The binder, an antibody Fv, covered a largely helical surface of a DUF3303 domain-containing protein, together with an adjoining loop and strand. All structures and binding effects described here were computed, and none was measured.

Target sequence: MVHIEVTSWFPSLKNQEVTDKYLAILQDPGMPSTVKSLKIFTKAHRKGYQTKAYLEIEPGKLDEAFTDLAPIMALFSEIEGYSFEYGIALSIEESLAAQQ

Starting design: VH: EVQLVESGAEVKKPGASVKVSCKASGYDTDLYRRHWVRQAPGQRLEWMGWIHLHFNKIKYSQKFQDRVTITRDTSASTAYMELSSLRSEDTAIYYCARITNSRSKFKLVKLLKPKAYWGQGTLVTVSS VL: QSALTQPASVSGSPGQSITISCTGTSSDVEDLDYVSWFQQHPGKAPKLMLYDVSKRASGVSSRFSGSKSGNTASLTISGLQAEDEADYYCSSFTSDDKLVFGGGTKLTVL

Predicted starting complex, target first:
Amino acid sequence: MVHIEVTSWFPSLKNQEVTDKYLAILQDPGMPSTVKSLKIFTKAHRKGYQTKAYLEIEPGKLDEAFTDLAPIMALFSEIEGYSFEYGIALSIEESLAAQQ
Amino acid sequence: EVQLVESGAEVKKPGASVKVSCKASGYDTDLYRRHWVRQAPGQRLEWMGWIHLHFNKIKYSQKFQDRVTITRDTSASTAYMELSSLRSEDTAIYYCARITNSRSKFKLVKLLKPKAYWGQGTLVTVSS
Amino acid sequence: QSALTQPASVSGSPGQSITISCTGTSSDVEDLDYVSWFQQHPGKAPKLMLYDVSKRASGVSSRFSGSKSGNTASLTISGLQAEDEADYYCSSFTSDDKLVFGGGTKLTVL
Repeated sequence: MVHIEVTSWFPSLKNQEVTDKYLAILQDPGMPSTVKSLKIFTKAHRKGYQTKAYLEIEPGKLDEAFTDLAPIMALFSEIEGYSFEYGIALSIEESLAAQQ
Repeated sequence: EVQLVESGAEVKKPGASVKVSCKASGYDTDLYRRHWVRQAPGQRLEWMGWIHLHFNKIKYSQKFQDRVTITRDTSASTAYMELSSLRSEDTAIYYCARITNSRSKFKLVKLLKPKAYWGQGTLVTVSS
Repeated sequence: QSALTQPASVSGSPGQSITISCTGTSSDVEDLDYVSWFQQHPGKAPKLMLYDVSKRASGVSSRFSGSKSGNTASLTISGLQAEDEADYYCSSFTSDDKLVFGGGTKLTVL
């Protein structure tokens, strides 16, 4: 399974707004069907919070998953001081398979 | 606190259309789906459709899809339901509601205690 | 008819327990892991009582409980009180994200 990694940064004063929007999207309509699982890690950052989200993507659905995520990330980008980046992450098993 | 306020009661003739509004107050209300549900006198609840205001995604009941149009005004956090070609059997109370779909496989969502929010209902009377 | 079938009515005496069933009748709603229950008094909007089969909504008495077995979900009300007299609806989302209500059950407290 391929993962999308989303790393985001936001000020401490925006934590409640970010959290509320995140929980709203997860509740309704929920994550896109292209996302099999989601793990989120948050840590203190020198200028606020850093969050890493790992989205396990259904096989063959990577392009559709990015299309589904774009409007969601656009919502968060409207929050003052919020920034993010994303990319593809492989499991160690997937990395080893790709070397063959 | 979330509140859903609907437009006032309406009296219509057969063949006309009616448009009911549902304005939400509270934080992030456009990020939750608004459902339209009607109830004729003494009858069961009937789901008509939902809209996600932020994403402008809409789903209709098969029964109503030929006569119902759901629209939005995000600047006012307002959803609209328009029912056309009215008949006497369309006489009902029309509710808007926020009802969370909990078919999530994610543990975080399952720890939340969702509430359902209902508008006060809009009586639409269709008579000759 | 509705993809969720409920009995038209049930009755019980104060202090007794009653159970209202909700049976999925199509493939779209046979997975009842996400059934909700609504209570509706005359002239009022429905009120959410249970969600996810057995979880109580905020402020709902522990007298209300839910369960499922196969394609049938159940609402049980213990210690019946006069104010429990109402209509009760089960609901579920279909696999294509449409909402379905059961036909409703009128509870009479004798």

Numbering is sequential along each chain, and HC and LC denote the binder's heavy and light chains. Each variant was made from, and compared with, the best design so far (the baseline).

As a result of HC D28N, Y32F, H52S and L112V, predicted affinity decreased sharply. In the baseline, HC D28 formed a salt bridge with target K21, HC Y32 rested on target A24, and HC L112 lay against target L23 and Q27. The variant could not be placed reliably on the target, and no single mutation could be blamed.

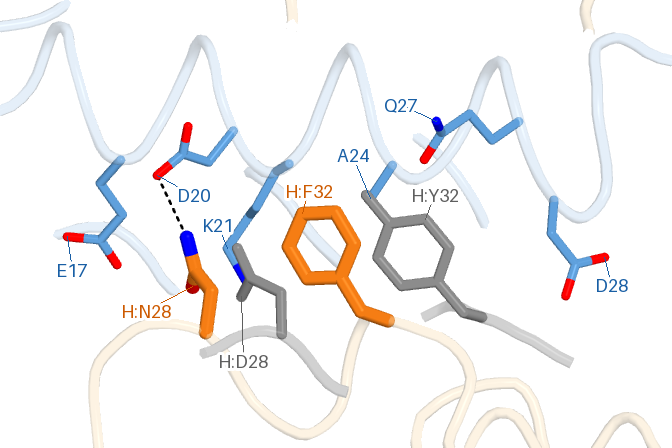
HC Y32F and D28N near target D20, K21 and A24, with old side chains gray, new ones orange and target residues blue. Here and below, any dashes link polar atoms that lie close in one sampled model; the text goes by what most predictions agree on, which may be fewer bonds.

HC D28G, L31I, R33N and L108R seemed to diminish modelled affinity. The binder shifted, and HC positions 28, 31 and 108 lost their hold on the target. HC N33 hydrogen-bonded to target D28 but, being neutral, could not replace the arginine's salt bridge. Lost charge pairing and packing probably both contributed.

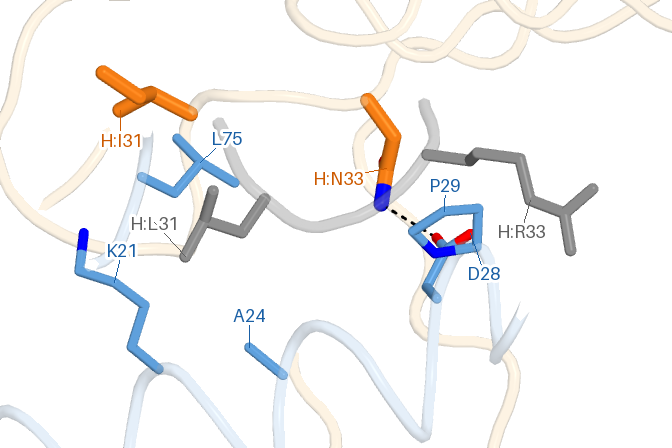
HC R33N and L31I with target K21, A24, D28 and L75.

When HC L31F, Y32Q, I99V and L112M were tried, binding dropped steeply, per the model. HC L31 had sat among target K21, A24 and L75, where a phenyl ring may have been too bulky. No dependable structure emerged to test that inference.

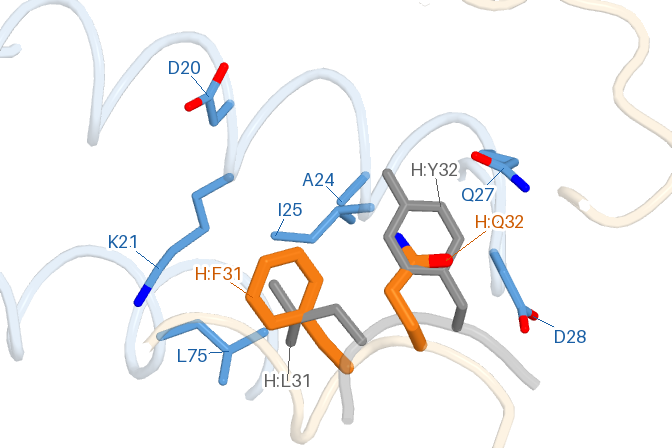
HC L31F and Y32Q with target K21, A24, I25 and L75.

For HC Y32S, I99H, K105V and L112H, the computed effect was strongly unfavorable for binding. HC K105 had hydrogen-bonded to the backbone of target V35 and K36, which a valine side chain cannot do. The packing residues at HC 32 and 112 also became more polar, and the variant's position on the target was unresolved.

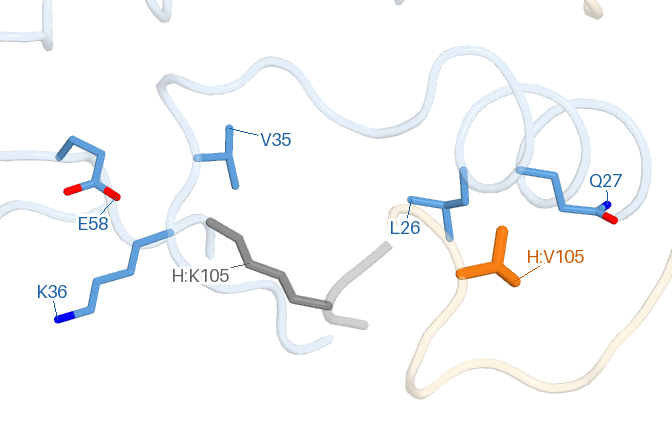
HC K105V, overlaid on the baseline pose, with target V35, K36 and E58.

With HC L31I, R33I, H54T and F106I, the binder appeared to bind less tightly in the model. In a shifted pose, HC I33 touched target P29 in place of the salt bridge to target D28, and HC I31 made no lasting contact. HC I106 met target V35 and L38, whereas the aromatic ring had spanned target M31, S37 and L38.

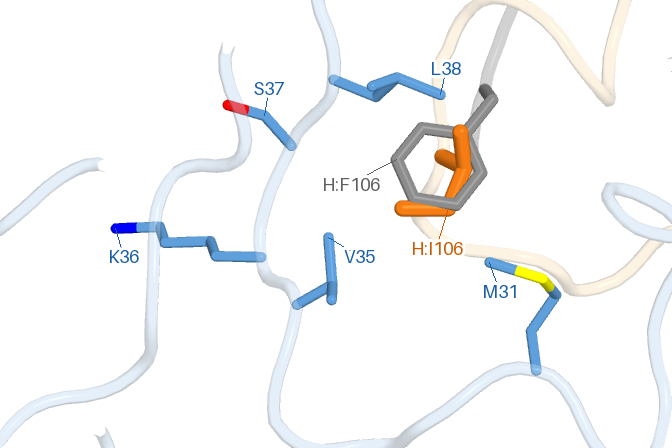
HC F106I with target M31, V35, S37 and L38.

Here HC D28Y, Y32Q, F55Y and F106V lowered predicted binding. HC Y28 lay along target D20, K21 and A24, HC Q32 hydrogen-bonded to the target A24 backbone, and HC Y55 reached target I72 as well as P71. These gains apparently did not offset the losses, which included the salt bridge to target K21 and the contact between HC 106 and target S37.

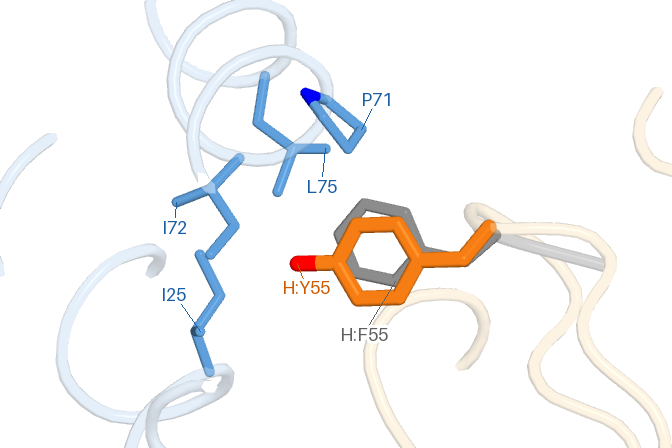
HC F55Y with target I25, P71, I72 and L75.

As a result of HC H52S and P114L, computed affinity decreased. HC H52 had grazed target D28 and P29, which the shorter serine did not reach, while HC L114 only brushed target Q27. HC K105 also lost its hydrogen bond to the target K36 backbone. These small changes did not clearly explain the decline.

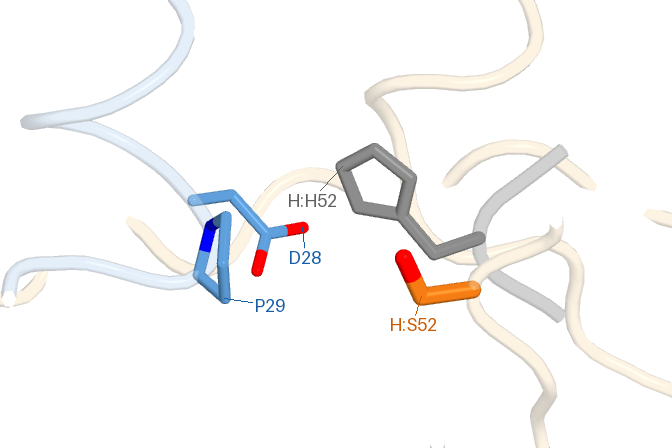
HC H52S with target D28 and P29.

HC H54Y seemed to enhance predicted affinity, and this variant became the baseline. In CDR-H2, the tyrosine kept the histidine's contact with target L75, added packing against target P71 and hydrogen-bonded to that proline's backbone. A larger ring with a polar tip plausibly suited this hydrophobic patch with an accessible carbonyl. The bond from HC K105 to target K36 was again lost, so an improvement did not require it.

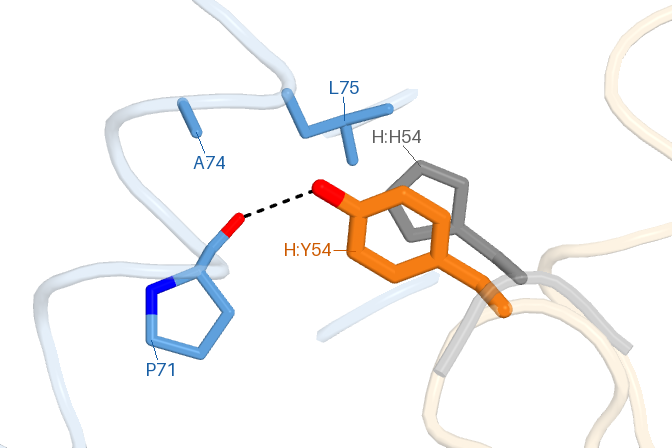
HC H54Y with target P71, A74 and L75.

When HC Y32F, R33L, Y54T and T100R were tried, modelled binding fell markedly, and no reliable complex was obtained. The mutations removed both the newly gained tyrosine and the charge that paired with target D28. They also put a long cation where HC T100 had fitted against target Q27. Any of these changes could have contributed.

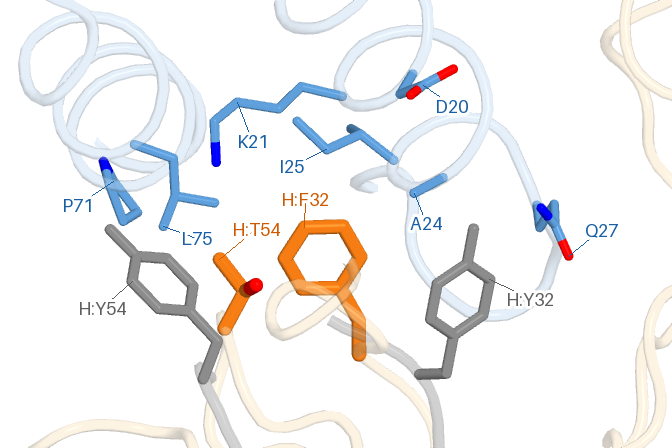
HC Y54T and Y32F with target A24, P71 and L75.

For HC F55V and L112M, the predicted effect on binding was highly unfavorable. In the baseline, HC F55 bridged target I25, P29, P71 and I72, but valine held none of them. HC M112 kept target L23 and lost Q27. Emptying the hydrophobic site seemed the likelier cause, although it was not tested alone, and new contacts between HC Y27 and target D20 did not compensate.

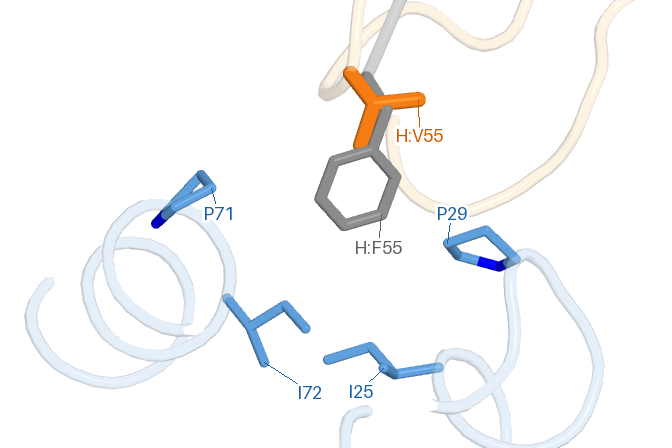
HC F55V with target I25, P29, P71 and I72.

With HC D30K, H52L, L108H and L112V, the binder was predicted to bind more tightly, and all four mutations were carried forward. HC D30 had made no stable contact, whereas lysine lay against target L75 and formed a salt bridge with target E78, suggesting a better charge match. HC L52 gave up a hydrogen bond to the target D28 backbone but packed against both D28 and P29. As the binder shifted, HC K57 also paired with target D28. In contrast, HC H108 lost the leucine's contacts with target Y22 and L23, and HC V112 retained only target L23, so not every mutation necessarily helped.

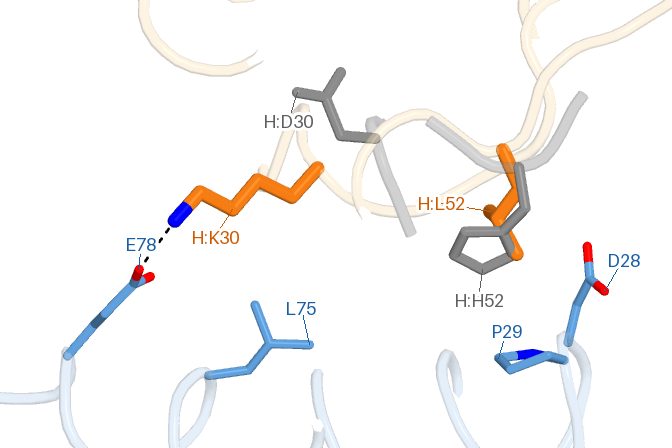
HC H52L and D30K with target D28, P29, L75 and E78.

Here HC D28Y, Y32F, R103D and K110I greatly lowered computed binding and left the pose uncertain. Tyrosine could not maintain the salt bridge from HC D28 to target K21. CDR-H3 also became less positive, including at HC 103, which had made a backbone hydrogen bond to target Q27. The separate effects were unknown.

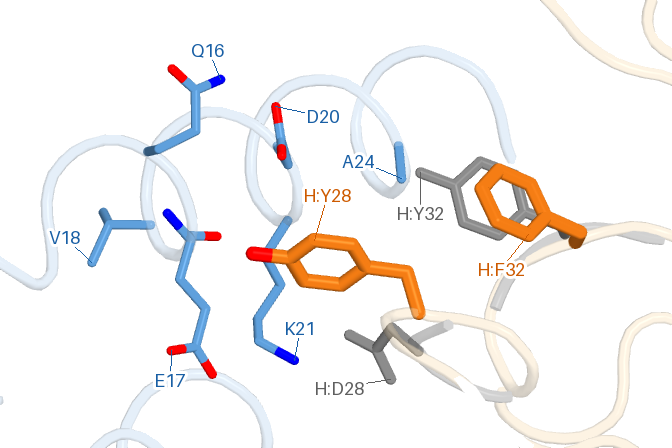
HC D28Y and Y32F, overlaid on the baseline pose, with target D20, K21 and A24.

As a result of HC Y32K, L52S, S104T and V112T, expected affinity decreased substantially. Charged or polar side chains replaced those resting on target A24 (HC Y32), D28 and P29 (HC L52), and L23 (HC V112). Weaker hydrophobic packing was a plausible cause, but the variant yielded no trustworthy structure.

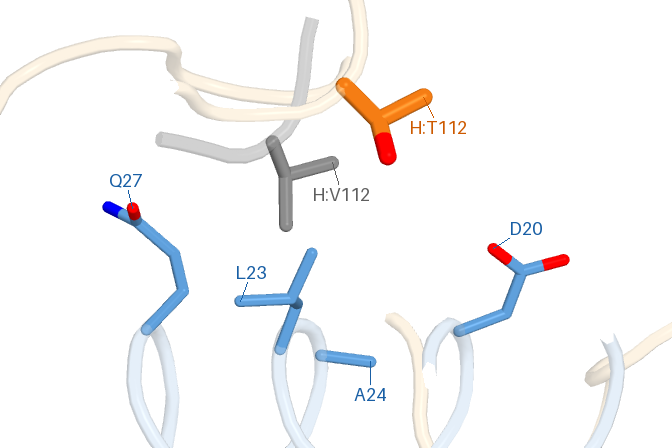
HC V112T, overlaid on the baseline pose, with target L23, A24 and Q27.

HC R33E, L52M, N101D and S104Y seemed to diminish modelled affinity severely, and the binder found no well-defined position. HC R33 had paired with target D28, so glutamate would have set one acid against another. That repulsion could not be separated from the effects of the other mutations.

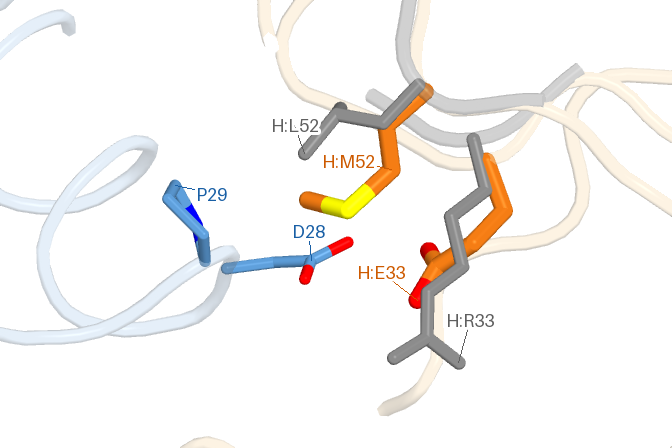
HC L52M and R33E, overlaid on the baseline pose, with target D28 and P29.

When HC F55I and LC D97Y were tried, binding rose, per the model, and both were retained. HC I55 contacted target P71 in place of P29, I72 and L75, while LC Y97 lightly touched target P29, where the aspartate had made no stable contact. The pose shifted, giving HC Y32 and R33 backbone hydrogen bonds to target D28, although the HC K57 salt bridge and the HC Y54 hydrogen bond were lost. The gain may have reflected this reseating or the removal of an acid near the target's D28 loop; neither mutation was tested alone.

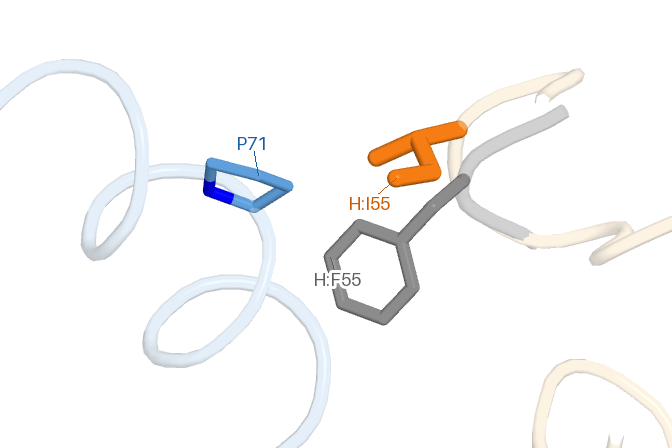
HC F55I with target P71, the previous binder overlaid on the new pose.

This variant was the best overall, with a confidently modelled interface and far better predicted binding than the starting design. It carried HC D30K, H52L, H54Y, F55I, L108H and L112V, together with LC D97Y.

Final design: VH: EVQLVESGAEVKKPGASVKVSCKASGYDTKLYRRHWVRQAPGQRLEWMGWILLYINKIKYSQKFQDRVTITRDTSASTAYMELSSLRSEDTAIYYCARITNSRSKFKHVKLVKPKAYWGQGTLVTVSS VL: QSALTQPASVSGSPGQSITISCTGTSSDVEDLDYVSWFQQHPGKAPKLMLYDVSKRASGVSSRFSGSKSGNTASLTISGLQAEDEADYYCSSFTSDYKLVFGGGTKLTVL

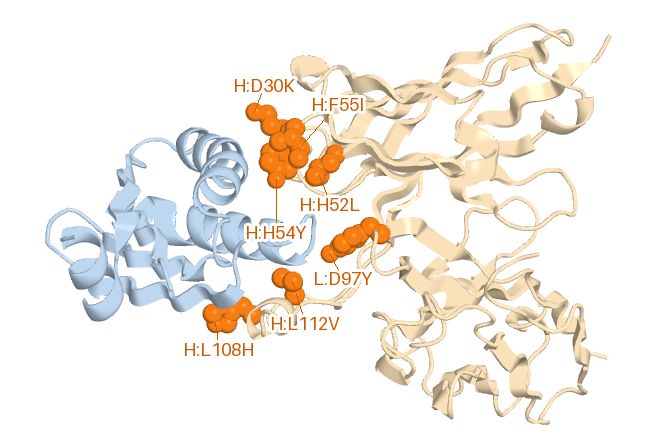
The final complex, with the target pale blue, the binder pale orange and side chains that differ from the start as orange spheres.

Overall, the predictions favored complementary charges around hydrophobic packing: HC R33 against target D28, HC K30 against target E78, and HC D28 against target K21. The patch formed by target P29, P71, I72 and L75 favored tyrosine at HC 54, the only individually isolated gain, flanked by nonpolar residues at HC 52 and 55. HC L31 and Y32 covered target A24. In CDR-H3, the aromatic HC F106 lay against target M31 and L38, while aliphatic residues at HC 109, 111 and 112 covered target L23 and Q27.

The predictions disfavored every variant that replaced HC D28, L31, Y32, R33 or F106, or placed serine at HC 52 or valine at HC 55, although these mutations always came with others. They therefore favored keeping the CDR-H1 salt bridges and packing residues while adding contacts with the target helix that bears P71, L75 and E78.